Reading a nanobody interface on DinB, mutation by mutation

The surface this nanobody covers is a patchwork of helices, loops and a stretch of strand, with aromatic side chains scattered among acidic and basic ones. It belongs to the putative damage-inducible protein DinB from Armatimonas, and the sequence used may be just one domain. Every complex described here is a computer model, and every binding outcome is a prediction, with nothing measured.

The target sequence: MNEIQNWLQQLDQTTQEWLSQLDDDATEAELTWQAFPDGHSIGALLVHIAEVEAYWLHHIACGEPYQDLEGEVLHAEIDQFGIKWPTPPPHPLSFYKSLLVTIRERTKTLIGALDNPRHTALRGEREFTLAWLMTHVIVHEAYHGGQAVLLQLQQRNATR

The starting nanobody: EVQLVESGGGLVEAGGSLRLSCVASGLDISEFSMAWFRQVPGQEREFVSHIGFGSDSTYYADSVKGRFTISRDNAKNAMYLQMNELKPDDTAVYYCAARYPGEGPFSVRGEPDFWGQGTQVTVSS

Computed backbone of the complex, before any changes:
Amino acid sequence: MNEIQNWLQQLDQTTQEWLSQLDDDATEAELTWQAFPDGHSIGALLVHIAEVEAYWLHHIACGEPYQDLEGEVLHAEIDQFGIKWPTPPPHPLSFYKSLLVTIRERTKTLIGALDNPRHTALRGEREFTLAWLMTHVIVHEAYHGGQAVLLQLQQRNATR
Amino acid sequence: EVQLVESGGGLVEAGGSLRLSCVASGLDISEFSMAWFRQVPGQEREFVSHIGFGSDSTYYADSVKGRFTISRDNAKNAMYLQMNELKPDDTAVYYCAARYPGEGPFSVRGEPDFWGQGTQVTVSS
């Protein structure tokens, strides 16, 4: 297994580790719940994880046109100039999982076609290595995946 | 070299309107989240409005909601702020700002990547 395939495996392992901790019977109410006004929700976090993967790995690393998943799914973008998270419209967990799978399958196609583990990409004048791009996306997903799991635990424990 | 250049500021009576423009060079605003901030001397910059990458979803500070409208024209590489029903409390230097999507919360608390030089808006009573 080459270095690029090992990074893709680590990305999948990261997703499996946190996503398997979300109960499959999660309700749409649980997925839209926000602990405080404009706060995080599981649904918005899952869309954000998908968008950041697509931005860095499809668009920046590989030159694919970027699609605004937050705008399409959340009908608003997460407020990048403040800490405001939109309330997602109600969707079942399978919807968000399907979005994550769709983005990951494209990642594997695009990144998997790169033969050079020293691949670099530009954003403006800044150069990014493939190592940085993969690590950044893995760390970002793990960070937000942990937030999603905690939000479900909070809700489930509060009702018991 | 990236430049964000604001224009359209000036003196206006309370209840009046102004339209601010921000023209970009050295970057393509269609690839950025764009925002307006404002600042009164001696105070921190205050968020005013944000228009999102791609979908043009919009956000407004509570103090301007319903009175201000943000928009952009990607073909002209420009962003706008239509300010209606202006109040003396809207007096400030208004800044155009841009941020790359995907910068994540690890790096900054919503800090812009680029700032304009500012344009003065003065609302007299």

Residues are numbered sequentially along each chain, with no antibody numbering scheme. At the start, the binder's Ala35, Phe37, Phe47, His50, Arg99 and Pro112 gather around Phe81, in a target loop. CDR2 lies against the target's Tyr66, Asp68 and Glu77, while CDR3 reaches its helical Tyr55 and Trp56 and its strand residue Arg123. All mutations are in the binder, and each variant is built on the current lead, the best design so far.

Ser55→Ala + Arg99→Tyr + Tyr100→Arg sends predicted binding sharply downward. In the lead, CDR2's Ser55 hydrogen-bonds to target Asp68, and in CDR3, Arg99 touches target Gln80 and Phe81 while Tyr100 rests on target Arg123. The variant has no reliable pose, but losing a hydroxyl and setting arginine beside arginine are both possible costs.

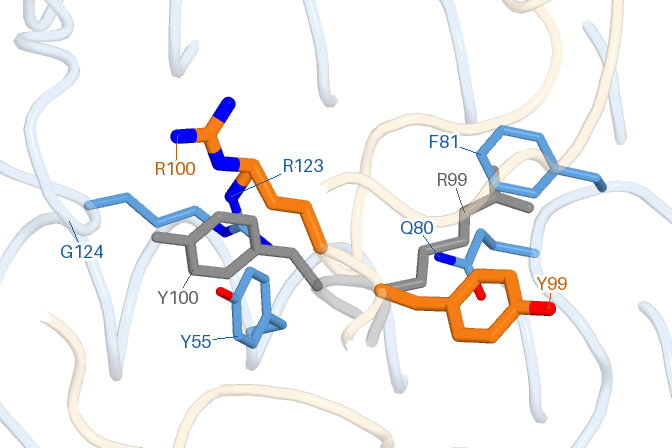
Tyr100→Arg and Arg99→Tyr near the target's Gln80, Phe81 and Arg123, with old side chains gray, new ones orange and target residues blue. Throughout, dashed lines are the polar contacts of just the one model drawn; the text goes by what most predictions agree on, which may be fewer bonds.

The Ser33→Gln + Tyr100→Leu variant is predicted to bind far less tightly than the current lead, and its placement is uncertain. Glutamine may be too long to repeat the hydrogen bond from CDR1's Ser33 to target Gln80, and leucine offers target Arg123 no aromatic face.

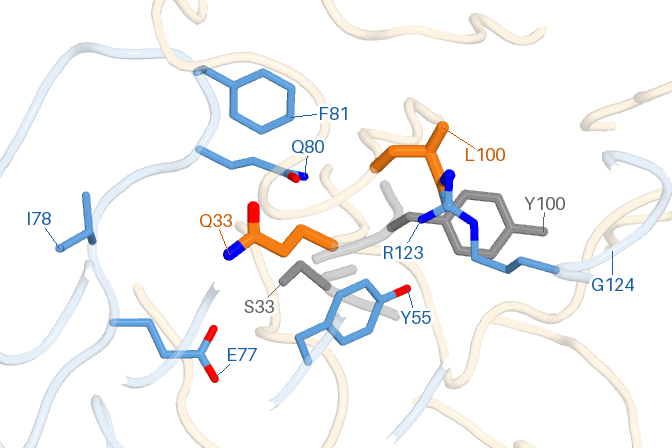
Ser33→Gln and Tyr100→Leu with the target's Gln80, Phe81 and Arg123.

With Pro101→Asn + Pro112→Trp in place, the binder is expected to bind much worse. These CDR3 prolines sit against the target's Tyr55 and Phe81, respectively. No convincing complex emerges, perhaps because their rings also shape the loop.

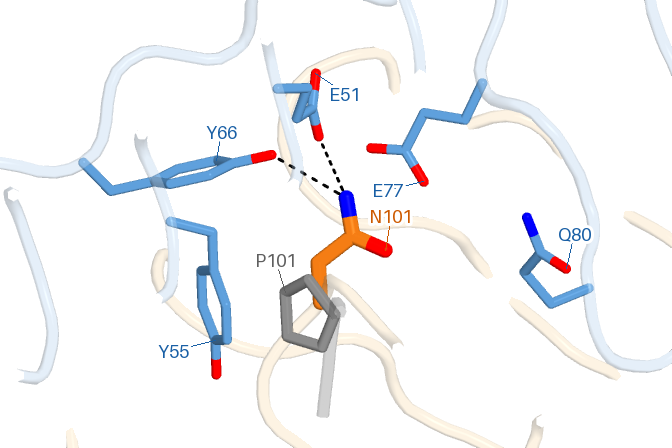
Pro101→Asn near the target's Tyr55 and Tyr66.

For Glu103→Arg + Phe106→Ser, predicted binding moves upward. Position 103 in CDR3 trades a salt bridge with target Arg123 for one with Asp79, and its backbone bonds to target His136. Position 106 gives up packing on target Val139 to hydrogen-bond with Arg126, a natural partner for a hydroxyl. The pose shifts, sacrificing some hydrogen bonds but bringing binder Pro105 onto target Trp132 and binder Phe53 onto target Tyr55. Credit belongs to the pair, and this variant becomes the current lead.

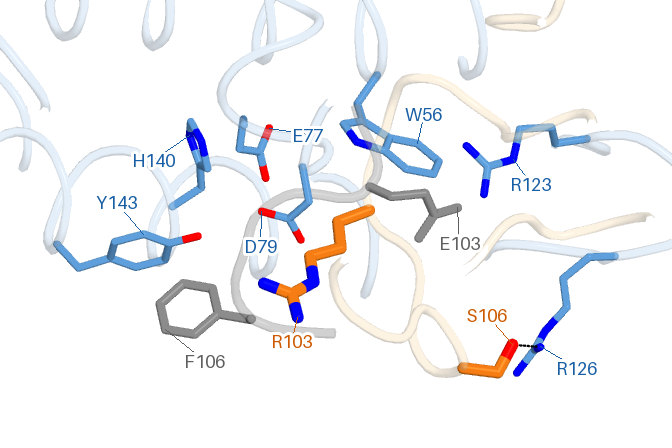
Glu103→Arg and Phe106→Ser with the target's Asp79, Arg123 and Arg126.

The Met34→Tyr + Ser106→Arg variant binds much less tightly in the prediction. Either side chain at CDR1 position 34 only grazes target Phe81. Arg106 loses serine's bond to target Arg126 and finds no stable partner, possibly because like charges repel. The salt bridge between binder Arg109 and target Asp79 also goes.

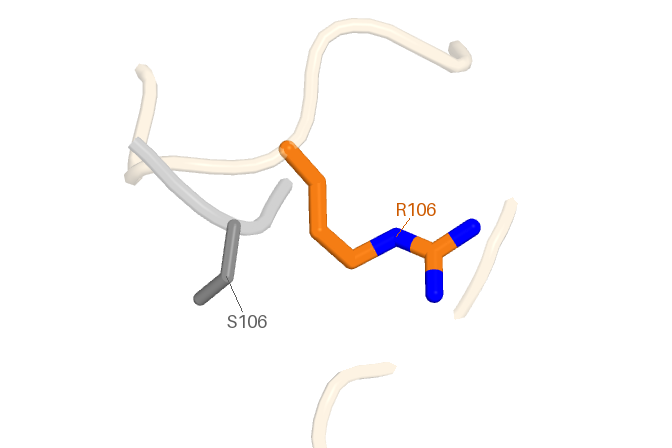
Ser106→Arg, with the old binder overlaid on the new pose and no target residue close enough to draw.

With Arg99→Trp + Gly110→His, the modelled binder fares far worse and has no dependable pose. Arg99 packs on target Phe81 in the lead, and CDR3's Gly110 brushes target Asp79. Two bulky rings may be more than this corner can hold.

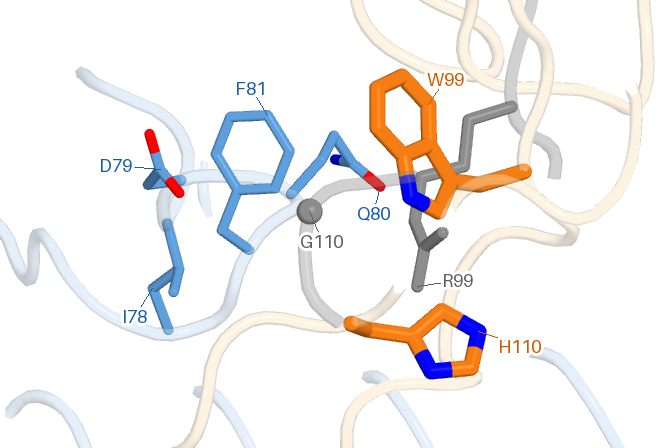
Arg99→Trp and Gly110→His beside the target's Asp79 and Phe81.

Ser33→Tyr + Ser57→Lys lowers predicted binding. Both serines make only glancing contact in the lead, whereas Tyr33 packs on target Gln80 and Phe81, and Lys57, in CDR2, on target Gly71. The added contacts do not explain the decline.

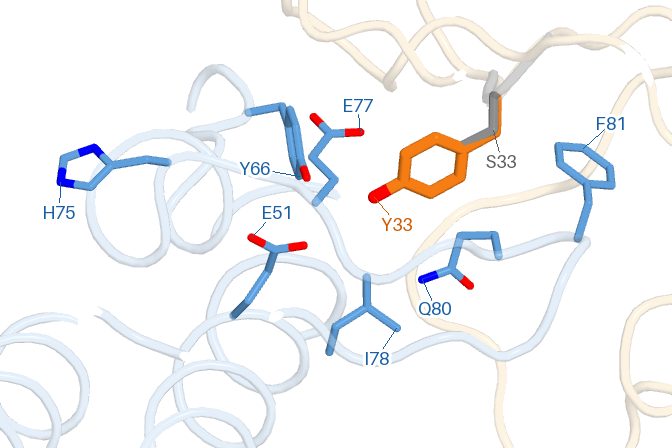
Ser33→Tyr near the target's Glu77, Gln80 and Phe81.

The Ser33→Phe + Arg103→Asp variant is predicted to bind about as tightly as the current lead, which stays. Phe33 spreads across target Glu77, Gln80 and Phe81. Asp103 abandons the salt bridge to target Asp79 but hydrogen-bonds to target His48 and His140, and keeps the backbone bond to His136. Position 103 apparently can carry either charge by changing partners, though Phe33 could be masking a cost.

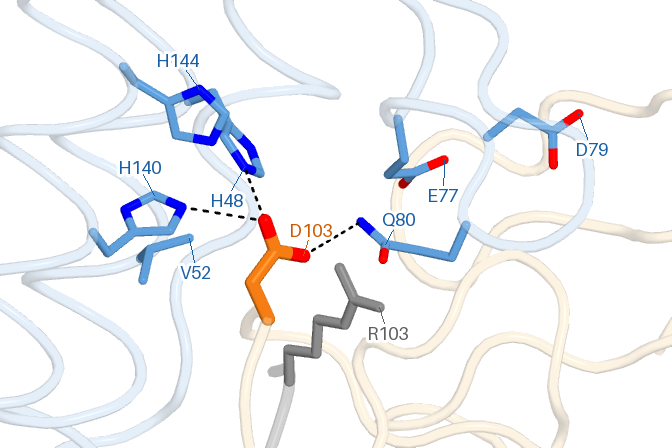
Arg103→Asp among the target's His48, Asp79 and His140.

With Arg99→Ile + Pro101→Val in place, binding is expected to be far poorer, and the model cannot place the binder with confidence. The original residues pack on target Phe81 and Tyr55. Both replacements are hydrophobic, but their branched shapes may suit this loop badly.

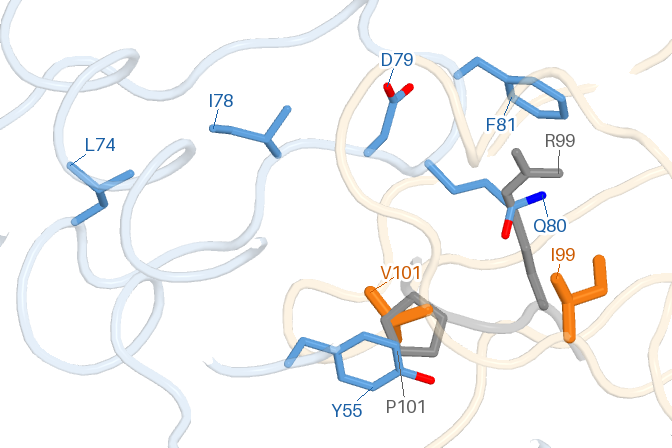
Pro101→Val and Arg99→Ile with the target's Tyr55 and Phe81.

Ser55→Ile + Tyr100→Asn + Arg103→Tyr brings a steep fall in predicted binding, with no trustworthy pose. Ser55 only skims target Asp68 in the lead, so suspicion falls more on removing the ring against target Arg123 and the charge paired with target Asp79.

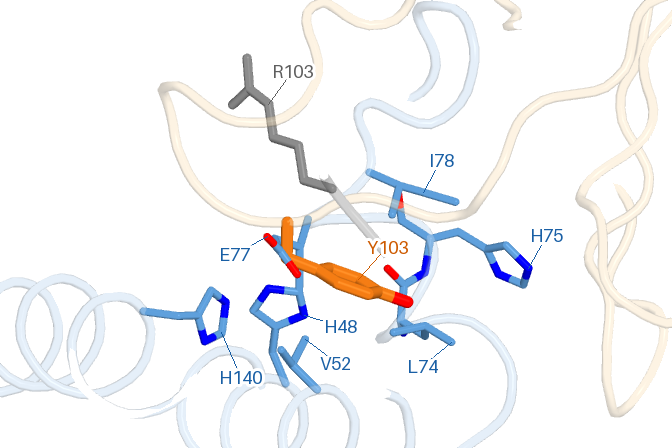
Arg103→Tyr overlaid on the earlier design's pose, near the target's His48, Glu77 and His140.

The Phe53→Trp + Arg103→Lys + Pro112→Leu variant is modelled as binding less tightly than the current lead, in a shifted pose. Trp53 preserves CDR2's packing on target Tyr55 and Tyr66, and Lys103 pairs with target Glu51 instead of Asp79. Leu112 loses proline's contact with target Phe81, which may be the costlier change.

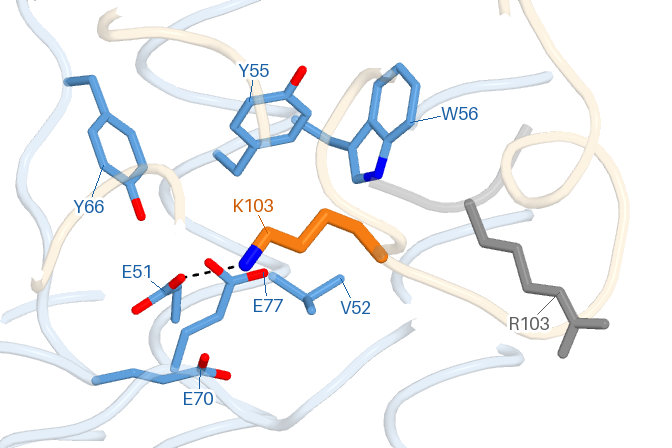
Arg103→Lys with the target's Glu51, Val52, Tyr55 and Trp56.

With Arg103→Ser + Pro105→Ala + Ser106→Tyr, the binder is likely to bind worse, according to the model. Ser103 hydrogen-bonds to target Glu51 but cannot form a salt bridge. Ala105 gives up proline's packing on target Arg126, Phe128 and Trp132. Tyr106 covers part of that patch in place of serine's hydrogen bond, evidently without making up the difference.

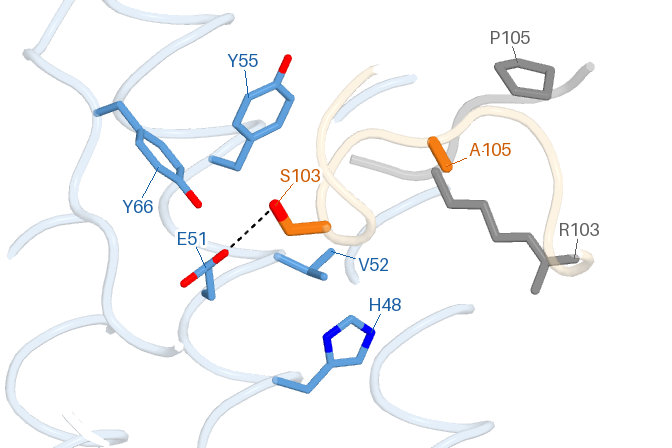
Arg103→Ser and Pro105→Ala, with the old binder overlaid on the new pose, near the target's Glu51, Val52 and Tyr55.

For Gly54→Asp + Ala98→Arg + Gly102→Arg, predicted binding drops a long way and the pose is unresolved. In the lead, Gly54 lies by target Asp68, Ala98 grazes target Phe81, and the Gly102 backbone bonds to target Arg123. Crowding is a plausible cause, as is putting like charges together at positions 54 and 102.

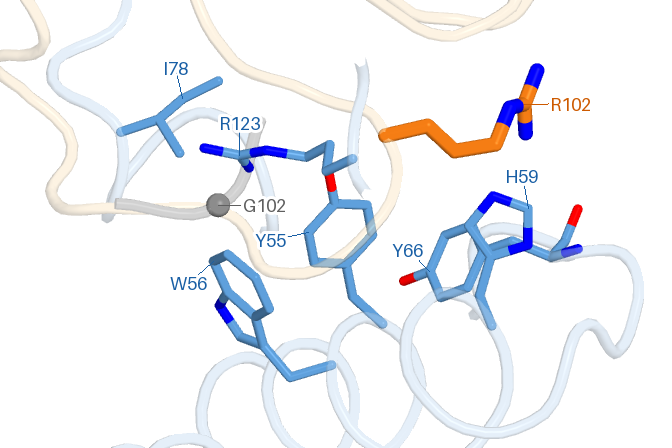
Gly102→Arg overlaid on the earlier design's pose, near the target's Tyr55, Trp56 and Arg123.

The Phe32→Val + Gly52→His + Ser57→Arg variant is predicted to bind more tightly than the current lead. CDR1 position 32 has no stable target contact before or after, but two marginal CDR2 positions now engage. His52 hydrogen-bonds to target Tyr66 and packs on Glu77. Arg57 forms a salt bridge with target Asp68 and bonds to the target's Gly71 backbone, contacts the earlier Lys57 did not make. Binder Tyr59 also gains a bond to target Glu77. Polar side chains that reach specific partners seem to suit this acidic patch, and all three mutations carry forward as the current lead.

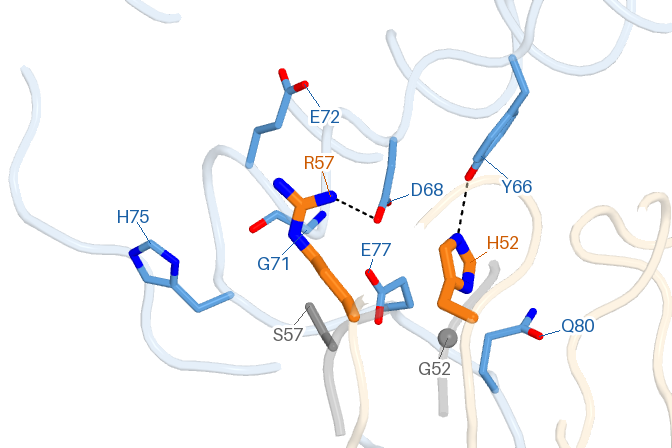
Ser57→Arg and Gly52→His with the target's Tyr66, Asp68, Gly71 and Glu77.

With Ala35→Ile + Arg99→Ile + Tyr100→Glu in place, expected binding is far weaker, and no firm pose appears. Ala35 and Arg99 both flank target Phe81, and Arg99 now bonds to the target's Asp79 backbone, which an isoleucine side chain cannot do. Glutamate could in principle pair with target Arg123, but it does not rescue this combination.

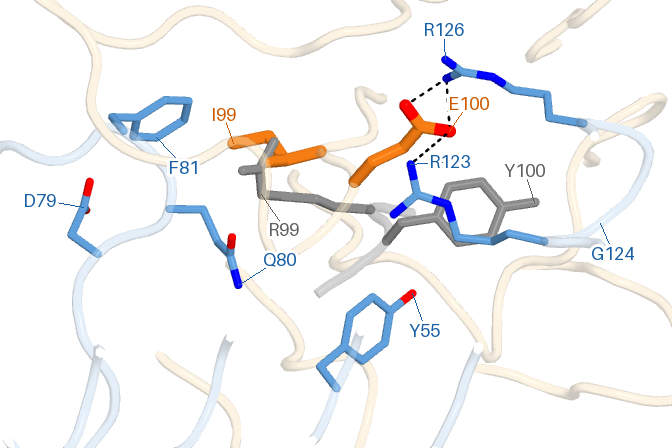
Tyr100→Glu and Arg99→Ile with the target's Asp79, Phe81 and Arg123.

Ala98→Gly + Gly110→Asn + Pro112→Tyr pushes predicted binding far down. The pose shifts and none of the new residues holds a target contact. Gone are the backbone bond from Gly110 to target Gly82 and the packing of binder Ser33, Ala35, Phe37 and Pro112 on target Phe81. Gains elsewhere seem a poor exchange for that pocket.

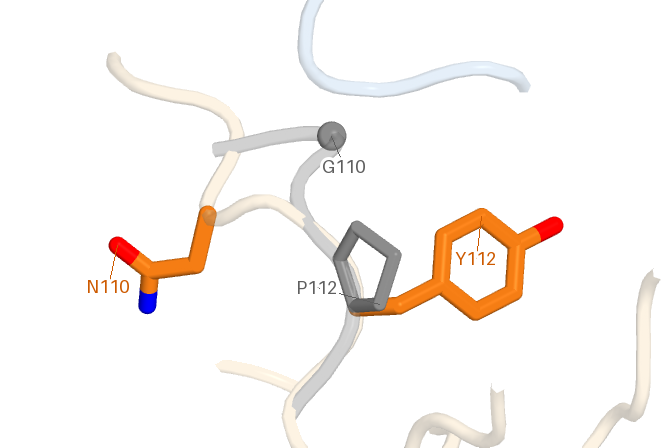
Gly110→Asn and Pro112→Tyr, with the old binder overlaid on the new pose and no target residue within drawing range.

The Ala35→Leu + Phe53→Pro + Tyr100→Asn variant is computed to bind much less tightly, with no credible placement. It enlarges a residue touching target Phe81, removes the ring lying on target Tyr55, His59 and Tyr66, and takes another off target Arg123. Any of these could be responsible.

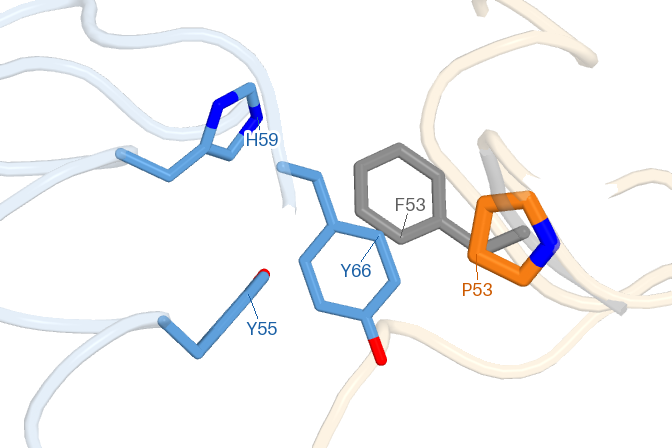
Phe53→Pro overlaid on the earlier design's pose, with the target's Tyr55, His59 and Tyr66.

With Phe53→Glu + Gly102→Leu, the binder is predicted to bind worse. Glu53 retains only target Tyr66 among phenylalanine's partners and sits close to the like charge of target Glu77, probably a penalty. Leu102 packs on target Glu51, Val52 and Tyr55, and its backbone bond moves from target Arg123 to Trp56. Binder Arg103 also loses its bond to target His136.

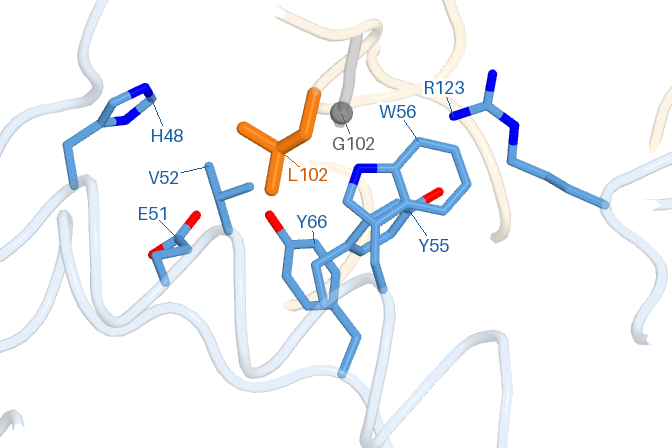
Gly102→Leu among the target's Glu51, Val52, Tyr55, Trp56 and Arg123.

The best design overall combines Glu103→Arg + Phe106→Ser with Phe32→Val + Gly52→His + Ser57→Arg. Its predicted binding is far better than the starting nanobody's, although the modelled interface is only moderately confident.

The final sequence: EVQLVESGGGLVEAGGSLRLSCVASGLDISEVSMAWFRQVPGQEREFVSHIHFGSDRTYYADSVKGRFTISRDNAKNAMYLQMNELKPDDTAVYYCAARYPGRGPSSVRGEPDFWGQGTQVTVSS

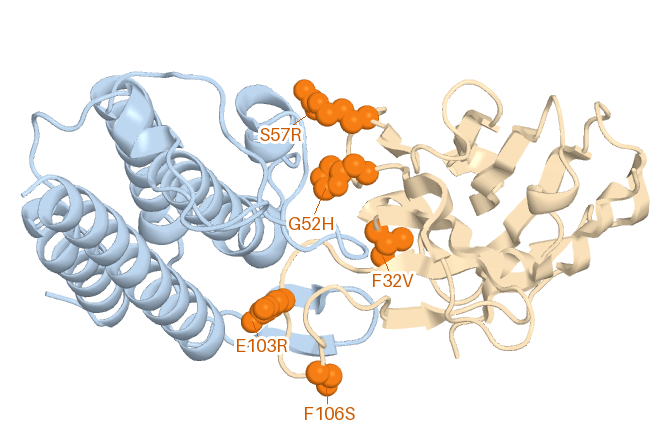
The whole final complex, with the target pale blue, the binder pale orange and side chains that differ from the start as orange spheres.

So what does this target want? Since mutations always come in groups, the position-by-position lessons are inferences. The predictions favor a snug pocket for target Phe81, with small residues at binder positions 33 and 35 alongside Phe37, Phe47, His50, Arg99 and Pro112. They favor aromatic rings at binder position 53, against target Tyr55, His59 and Tyr66, and at 100, against target Arg123. They also favor keeping CDR3's prolines at 101 and 105 and its glycines at 102 and 110.

Around that core, the models prefer well-matched polar groups: binder His52 for target Tyr66, Arg57 for target Asp68, Ser106 for target Arg126 and Arg109 for target Asp79. Position 103 looks more adaptable, since in the final model it is Arg103's backbone that holds target His136. The predictions argue against replacing Arg99 or Tyr100, crowding the Phe81 pocket, placing like charges near target Glu77 or Arg126, and adding bulk merely to touch more surface.